# Nanobody substitutions against a Rhodobacterales TNase-like protein

Our target is a TNase-like domain-containing protein from Rhodobacterales.

Target sequence: MNWRGHAEIKPDSGVGSRETDGRVTHVRDGDTIEVGGRAIRLAALDCAETGTVAGDSATRRMKSLVGGKRVTCSLSGERSYDRWLGSCRLAGGRDIANILLGEGLCTRWR

Starting nanobody, numbered sequentially rather than by an antibody scheme: EVQLVESGGGQVETGGSLRLSCQASGSLSSLGIVAWFRQRPGKEREFVATISIRVGTTTYGSSVKGRFTISRDNAKSTVYLQMNSLKPEDTAVYYCYAYSSGSSSWGQGTQVTVSS

Predicted complex (target, then binder):
């Protein structure tokens, strides 16, 4: 228990959703970030491919938005290759995918 | 497809200023982002600045941060690049770029030449 009575939220090794928090250690592209070394695909975003100007713009914005910052992610338990599907929030509660969607850098998946 | 027309390029001495304009063919409000890129002699095109038309957030390349300012005027359907404290290294063709919902457009470019 920390000094304010909060228990650390531990990752569940089983199937199912869980919350985890940590620092963004790398931004792969506009819709994929690494938090504590774990790759998370932001499920709501459909960003252009890296190597295109639009995709690189989304990547650049994501780096400026979250690079080195602490985020809280809700993981669905579903994986795509080496990435967990989920959503992540900044410390103020703002959903990261919604920020990029609102800025017009990516479109909504589905 | 939106058409983009840059203007405001020219020659200026080191330490001088220029303002580039990028006028869009339709309403600016239909776009997601507008950006400036530049191509210096013998170099690949490089990022200069981006503005989200929807929310006004800006991002800058490290070599221009603090010297250049991107802004928009929705009523004139125009995005600006105010370039201050210009250096010879800023000599390039400057291109306007727009993106919205999977569609991209480039302008023709405008030459900026900064003399010693």
């Amino acid at each position: 228990m920390n000094w304010r009575g909060h228990a650390e939220i531990k990752p569940d090794s089983g199937v199912g959703s869980r919350e985890t928090d940590g620092r963004v250690t790398h931004v792969r592209d506009g819709d994929t970030i690494e938090v504590g070394g774990r790759a998370i695909r932001l499920a709501a975003l459909d960003c252009a491919e890296t190597g295109t100007v639009a995709g690189d713009s989304a990547t650049r914005r994501m780096k400026s938005l979250v690079g080195g910052k602490r985020v809280t992610c809700s993981l669905s338990g579903e994986r795509s290759y080496d990435r967990w599907l989920g959503s992540c929030r900044l410390a103020g509660g703002r959903d990261i995918a919604n920020i990029l969607l609102g800025e017009g850098l990516c479109t909504r998946w589905r | 497809e939106v058409q983009l027309v840059e203007s405001g390029g020219g020659q200026v001495e080191t330490g001088g200023s220029l303002r580039l304009s990028c006028q869009a063919s339709g309403s600016l409000s239909s776009l997601g982002i507008v950006a400036w890129f530049r191509q210096r002699p013998g170099k690949e095109r490089e990022f200069v600045a981006t503005i989200s038309i929807r929310v006004g957030t800006t991002t800058y390349g490290s070599s221009v941060k603090g010297r250049f300012t991107i802004s928009r005027d929705n009523a004139k359907s125009t995005v600006y690049l105010q370039m201050n404290s210009l250096k010879p290294e800023d000599t390039a063709v400057y291109y306007c770029y727009a993106y919205s919902s999977g569609s991209s457009s480039w302008g023709q470019g405008t030459q900026v030449t900064v003399s010693s």

Nothing here is measured: the structures and all changes in binding are computed predictions.

## The CDR loops and the target surface beneath them

We begin in the binder's CDR3 with valine in place of Ser101, which only grazes the target's Thr107. This candidate is predicted to bind worse, and we keep the starting design. Valine does rest against Thr107, so added contact alone is not enough; perhaps a branched, nonpolar side chain suits this loop less well.

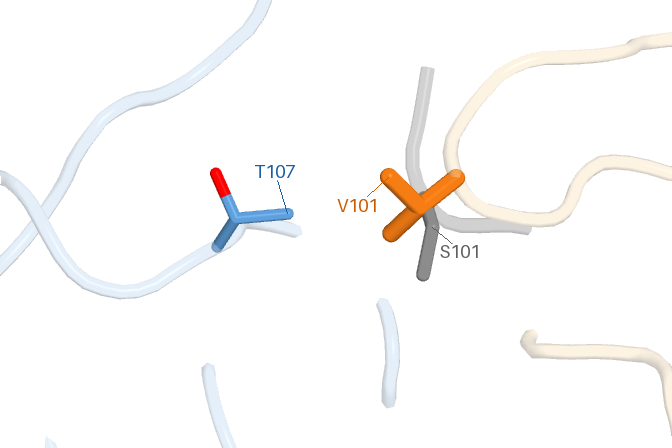
Valine in place of Ser101 beside target Thr107, with the old side chain gray, the new one orange and target residues blue. The close-ups each come from a single predicted structure, whose polar contacts are dashed; the text counts only contacts that most of the models share.

Now to CDR2, with lysine in place of Thr50 and asparagine in place of Thr57. Thr50 has no regular partner, while Thr57 touches and hydrogen-bonds to the target's Glu103. Predicted affinity is far lower, and the binder cannot be placed reliably. Crowding by lysine or loss of the hydrogen bond could be responsible.

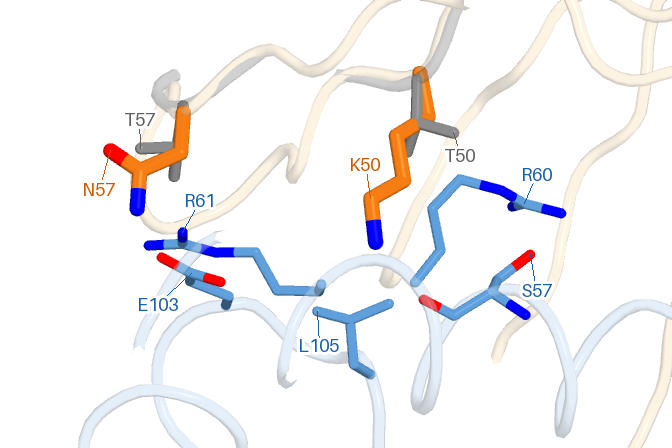
Lysine at 50 and asparagine at 57, laid onto the earlier pose near target Ser57, Arg60 and Glu103.

Next we have phenylalanine in place of both Tyr97 and Tyr99 in CDR3. Tyr97 lies against the target's Val53 and hydrogen-bonds to the Ala54 backbone; Tyr99 lies against Ala54. The candidate is predicted to bind much more weakly. Both rings keep their partners, but the hydrogen bond disappears. That suggests a hydroxyl matters in this pose, though neither substitution is tested alone.

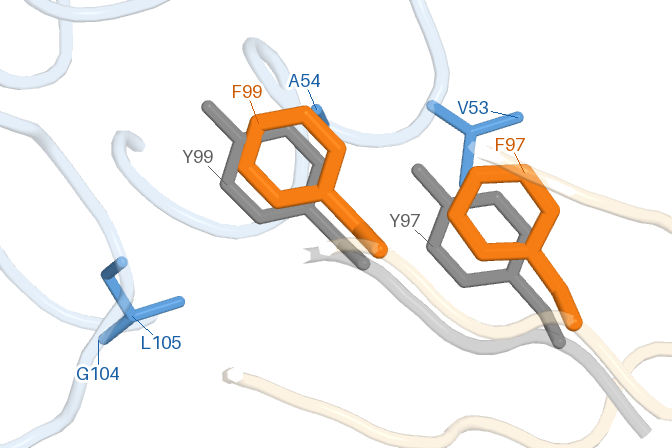
Phenylalanine at 97 and 99 near target Val53 and Ala54.

Consider glutamate in place of Gly32 in CDR1, with threonine in place of Ser101. The glycine brushes the target's Glu103 and Gly104, and the serine brushes Thr107. This pair is predicted to bind far worse, with no dependable binding position. Placing an acid near Glu103 may cause repulsion, but threonine could contribute too.

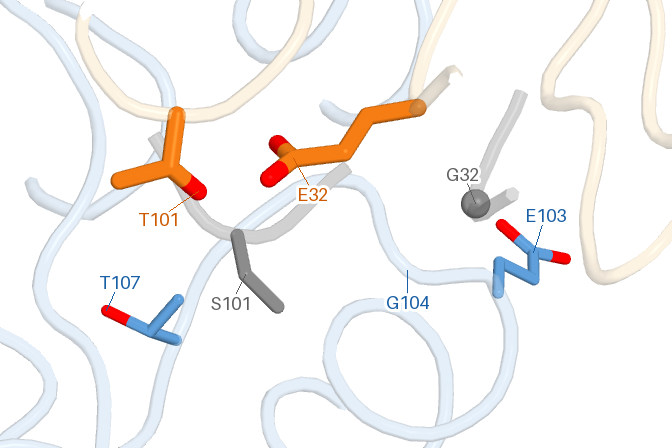
Glutamate at 32 and threonine at 101 near target Glu103, Gly104 and Thr107.

## Around the target's Glu103 and Leu105

What about glycine in place of Ser52? This CDR2 serine sits against the target's Glu103 and hydrogen-bonds to its backbone. Predicted affinity drops steeply, and the pose becomes uncertain. Having no side chain probably leaves a gap and makes the loop more flexible.

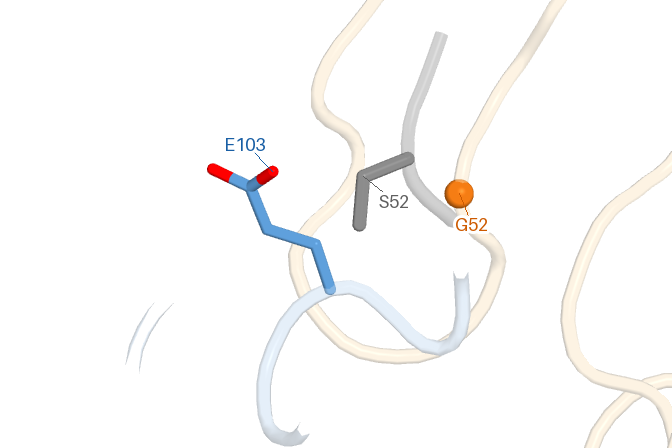
Glycine in place of Ser52 beside target Glu103.

The next candidate has valine in place of both Ile33, which meets the target's Leu105, and Tyr99, which meets Ala54. It is predicted to bind much worse, and no reliable complex emerges. Both substitutions shorten side chains, so lost nonpolar contact is a plausible cause, although we cannot divide the blame.

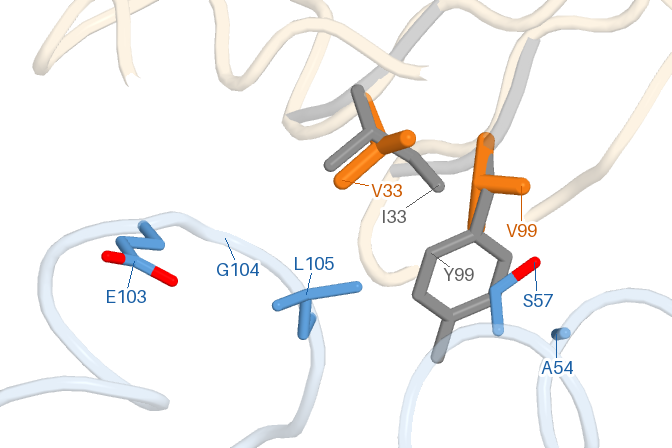
Valine at 33 and 99, laid onto the earlier pose near target Ala54 and Leu105.

Staying in CDR1, we take arginine in place of Ile33, the neighbor of the target's Leu105. Predicted affinity is much lower, again without a trustworthy pose. A long, charged side chain is probably a poor match for this nonpolar spot.

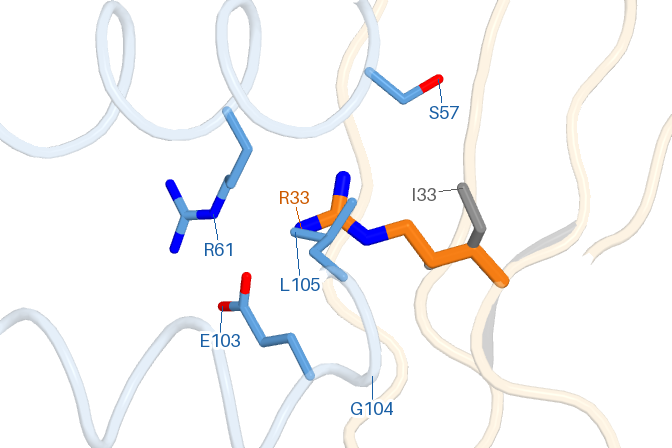
Arginine in place of Ile33, laid onto the earlier pose near target Arg61, Glu103 and Leu105.

Back in CDR2, we have histidine in place of Ser52, which touches the target's Glu103 and bonds to its backbone. The candidate is predicted to bind more tightly and becomes the best design so far. Histidine hydrogen-bonds to Glu103 and lies against Arg61, Glu103 and Leu105, probably filling the space better than serine.

The binder also shifts. Its Ile33 leaves the target's Leu105 for Val53 and Ser57, its Phe47 leaves Arg60 for Val53, and its Arg54 loses contact with Gly104. The gain may therefore owe something to this new seating.

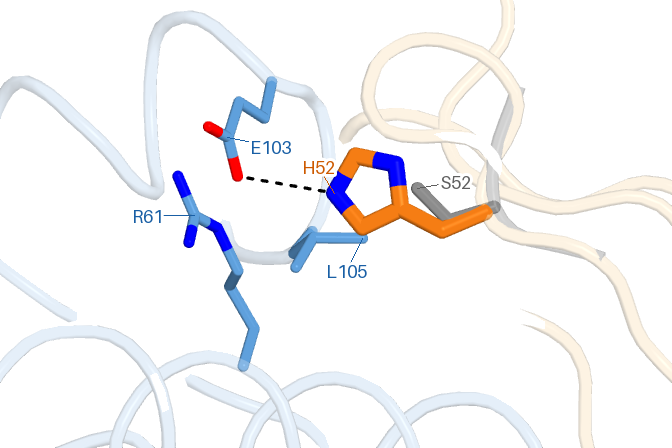
Histidine in place of Ser52 among target Arg61, Glu103 and Leu105, with the old binder laid onto the new pose.

With His52 carried forward, we add arginine in place of Val55 and leucine in place of Ser100. Val55 skims the target's Arg61 and Glu103, and Ser100 skims Gly104. This design is predicted to bind far more weakly, and its placement is unresolved. The new arginine may be repelled by the target's arginines, or leucine may crowd CDR3.

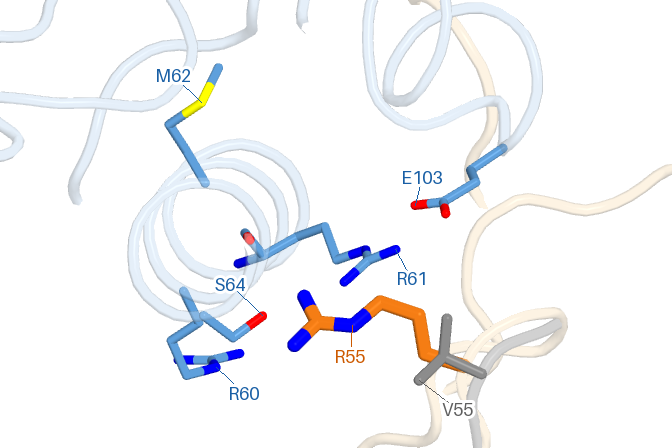
Arginine in place of Val55, laid onto the earlier pose near target Arg60, Arg61 and Glu103.

Now take serine in place of Gly32, which lightly touches the target from Glu103 to Leu105. Predicted affinity is lower. Serine hydrogen-bonds to the Glu103 backbone and meets Gly104, but the binder's Arg54 loses its own bond to that backbone. His52 also parts from the target's Arg61, and Thr50 from Val53. Even a small side chain here seems to unsettle its neighbors.

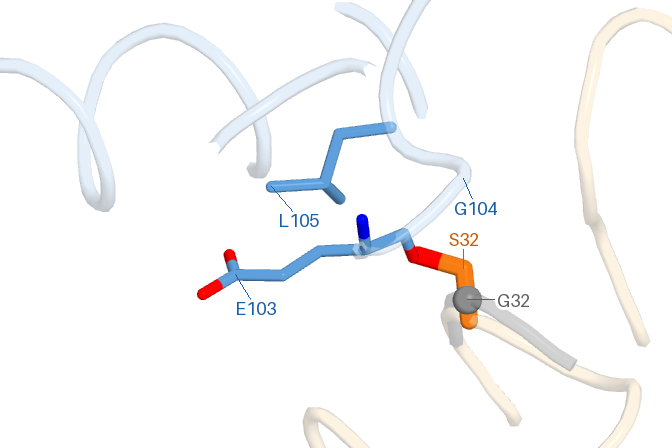
Serine in place of Gly32 beside target Glu103, Gly104 and Leu105.

Here we combine tyrosine in place of Arg54 with valine in place of Tyr99. The binder's Arg54 rests on the target's Glu103 and hydrogen-bonds to the backbone of Gly102 and Glu103; Tyr99 now covers Ala54 and Leu105. The combination is predicted to bind far worse and yields no credible pose. Losing either arginine's bonds or the aromatic ring could explain it.

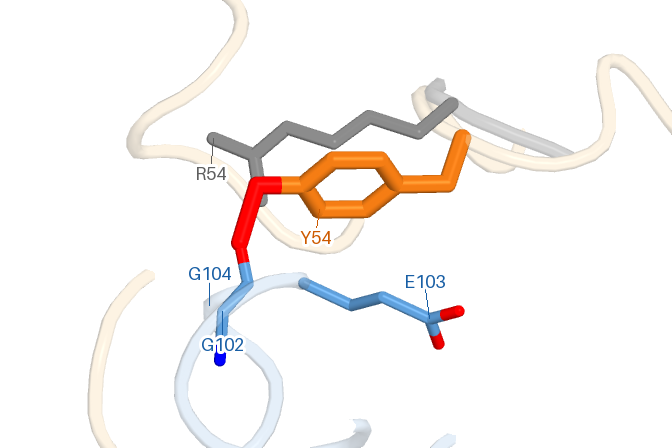
Tyrosine in place of Arg54 near target Gly102, Glu103 and Gly104.

## CDR3 and its neighbors in CDR2

We turn to glutamine in place of the binder's Ser104, which has no lasting contact with the target. Predicted affinity is essentially unchanged, and we keep serine. Glutamine finds no regular partner either, so this position probably faces solvent.

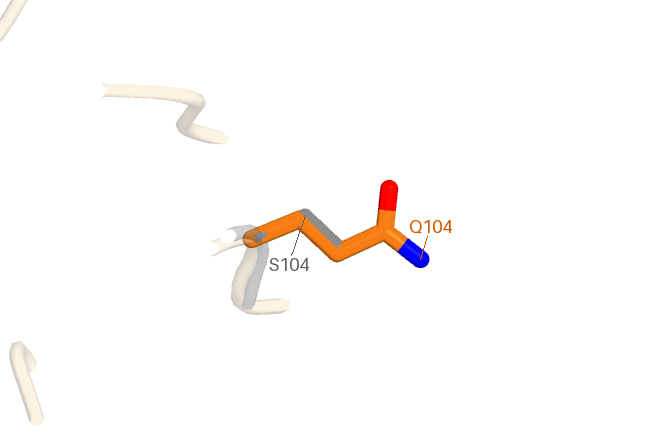
Glutamine in place of Ser104, with no target residue close enough to draw.

Next comes tryptophan in place of Tyr99, over the target's Ala54 and Leu105. The candidate is predicted to bind about equally well, so tyrosine stays. Tryptophan keeps those contacts and reaches Cys106, while the binder's Ile33 loses touch with the target's Ser57. The gain and loss may cancel.

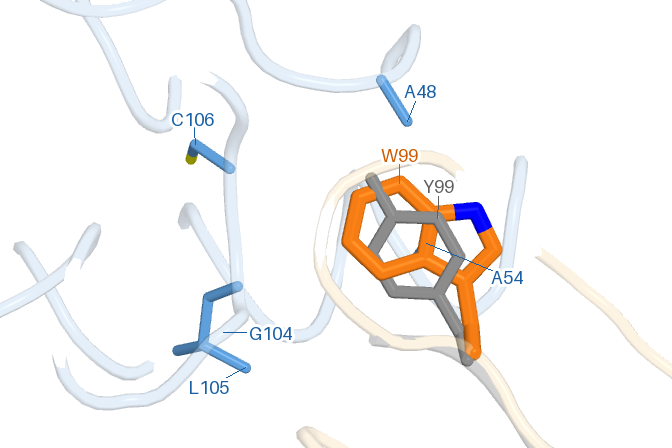
Tryptophan in place of Tyr99 near target Ala54, Leu105 and Cys106.

At the same spot, facing the target's Ala54 and Leu105, we try aspartate in place of Tyr99. Predicted affinity falls sharply, leaving no well-defined pose. A short, charged side chain probably cannot cover this nonpolar patch, and would be costly to bury there.

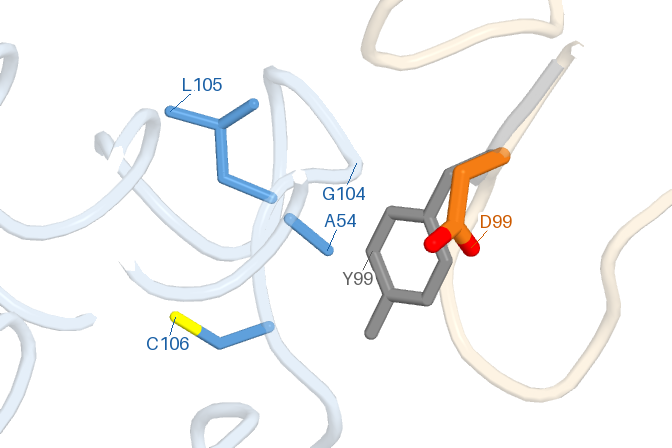
Aspartate in place of Tyr99, laid onto the earlier pose near target Ala54 and Leu105.

Now we pair leucine in place of Tyr99 with methionine in place of Ser101. Tyr99 covers the target's Ala54 and Leu105, while Ser101 makes a backbone-to-backbone hydrogen bond with Gly104. The pair is predicted to bind much more weakly, and the complex is uncertain. Leucine may be an inadequate stand-in for a flat ring, or methionine may disturb the loop.

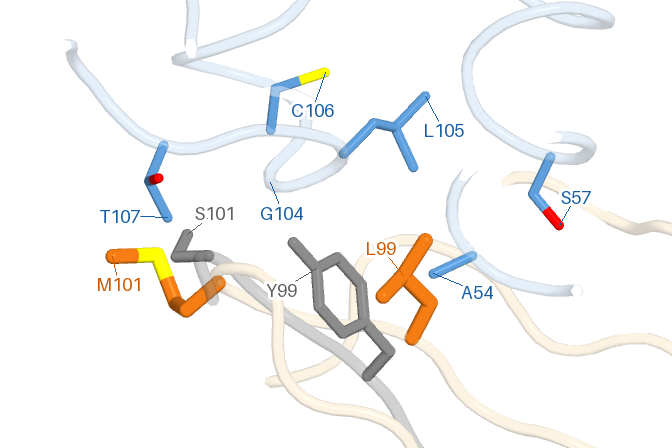
Leucine at 99 and methionine at 101 near target Ala54, Gly104 and Leu105.

This candidate has isoleucine in place of His52 and arginine in place of Ser103. His52 touches the target's Arg61, Glu103 and Leu105 and hydrogen-bonds to Glu103; the binder's Ser103 has no regular partner. It is predicted to bind better, and both substitutions enter the best design so far.

Isoleucine nestles against the target's Ser57 and Leu105. The binder's Ile33 gains contact with Ala54 and its Val55 with Arg61, although its Arg54 loses the bond to the Glu103 backbone. A closer nonpolar fit may outweigh the lost hydrogen bonds. The new Arg103 makes no steady contact, but without separate tests we cannot credit isoleucine alone.

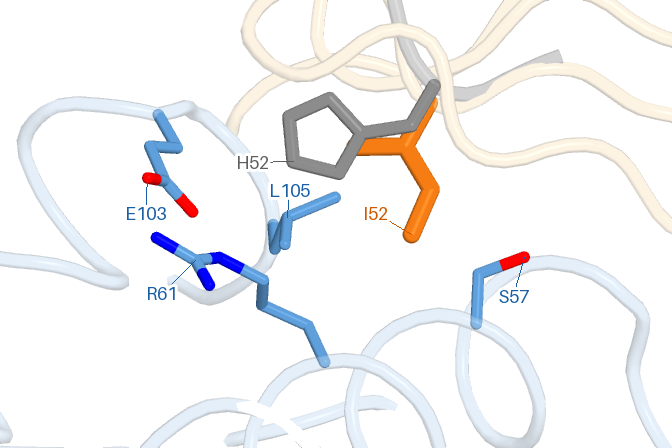
Isoleucine in place of His52 among target Ser57, Arg61, Glu103 and Leu105.

On this background we revisit tryptophan in place of Tyr99, which still covers the target's Ala54 and Leu105. Predicted affinity stays about level, and tyrosine remains. Tryptophan again adds contact with Cys106, which apparently brings little benefit.

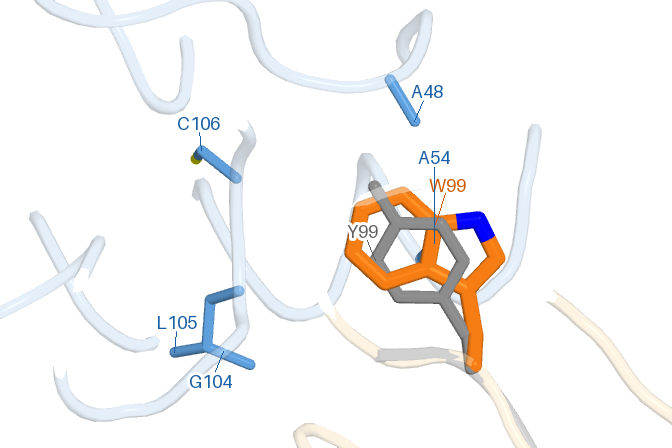
Tryptophan in place of Tyr99 in the Ile52 design, near target Ala54, Leu105 and Cys106.

## What the target wants from a binder

The best design overall has isoleucine in place of Ser52 and arginine in place of Ser103. It is predicted to bind far more tightly than the start, with a confidently modelled interface.

Final sequence: EVQLVESGGGQVETGGSLRLSCQASGSLSSLGIVAWFRQRPGKEREFVATIIIRVGTTTYGSSVKGRFTISRDNAKSTVYLQMNSLKPEDTAVYYCYAYSSGRSSWGQGTQVTVSS

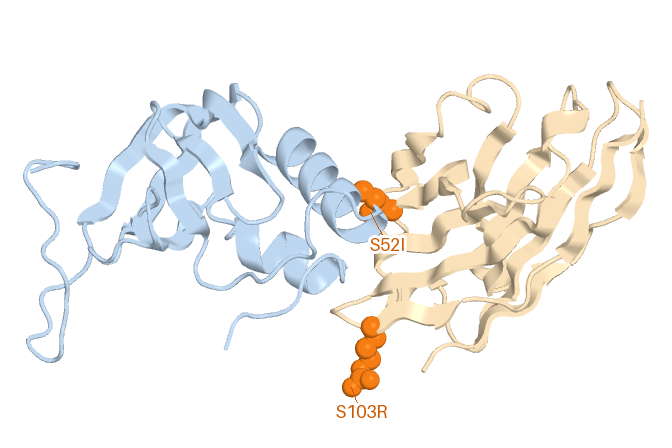
The final complex, with the target pale blue, the binder pale orange and the side chains that differ from the start as orange spheres.

The predictions favor nonpolar cover over the target's Val53, Ala54 and Leu105. The binder's Ile33, Phe37, Phe47, Thr50 and Tyr97 surround Val53, while Ile33 and Tyr99 meet Ala54. At binder position 52 they favor a substantial side chain reaching Leu105, with isoleucine in the best design. At 99, tyrosine and tryptophan serve about equally. They also favor keeping Tyr97, although its original hydrogen bond is absent from the final interface.

Polar contacts complete the site. The binder's Arg54 hydrogen-bonds to the target's Gly102 backbone, Thr59 to Arg60, and the Ser101 backbone to that of Gly104. Beside them, Val55 rests against the target's Arg61. The predictions favor keeping binder positions 32 and 101 small, as glycine and serine, whereas 103 and 104 appear to tolerate longer polar side chains.

They argue against arginine at binder position 33, aspartate at 99 and glycine at 52. Valine and leucine at 99 also look unfavorable, though both appear only alongside other substitutions. Above all, the predictions favor a good fit across the whole interface, since an extra contact can come with unchanged or lower predicted affinity.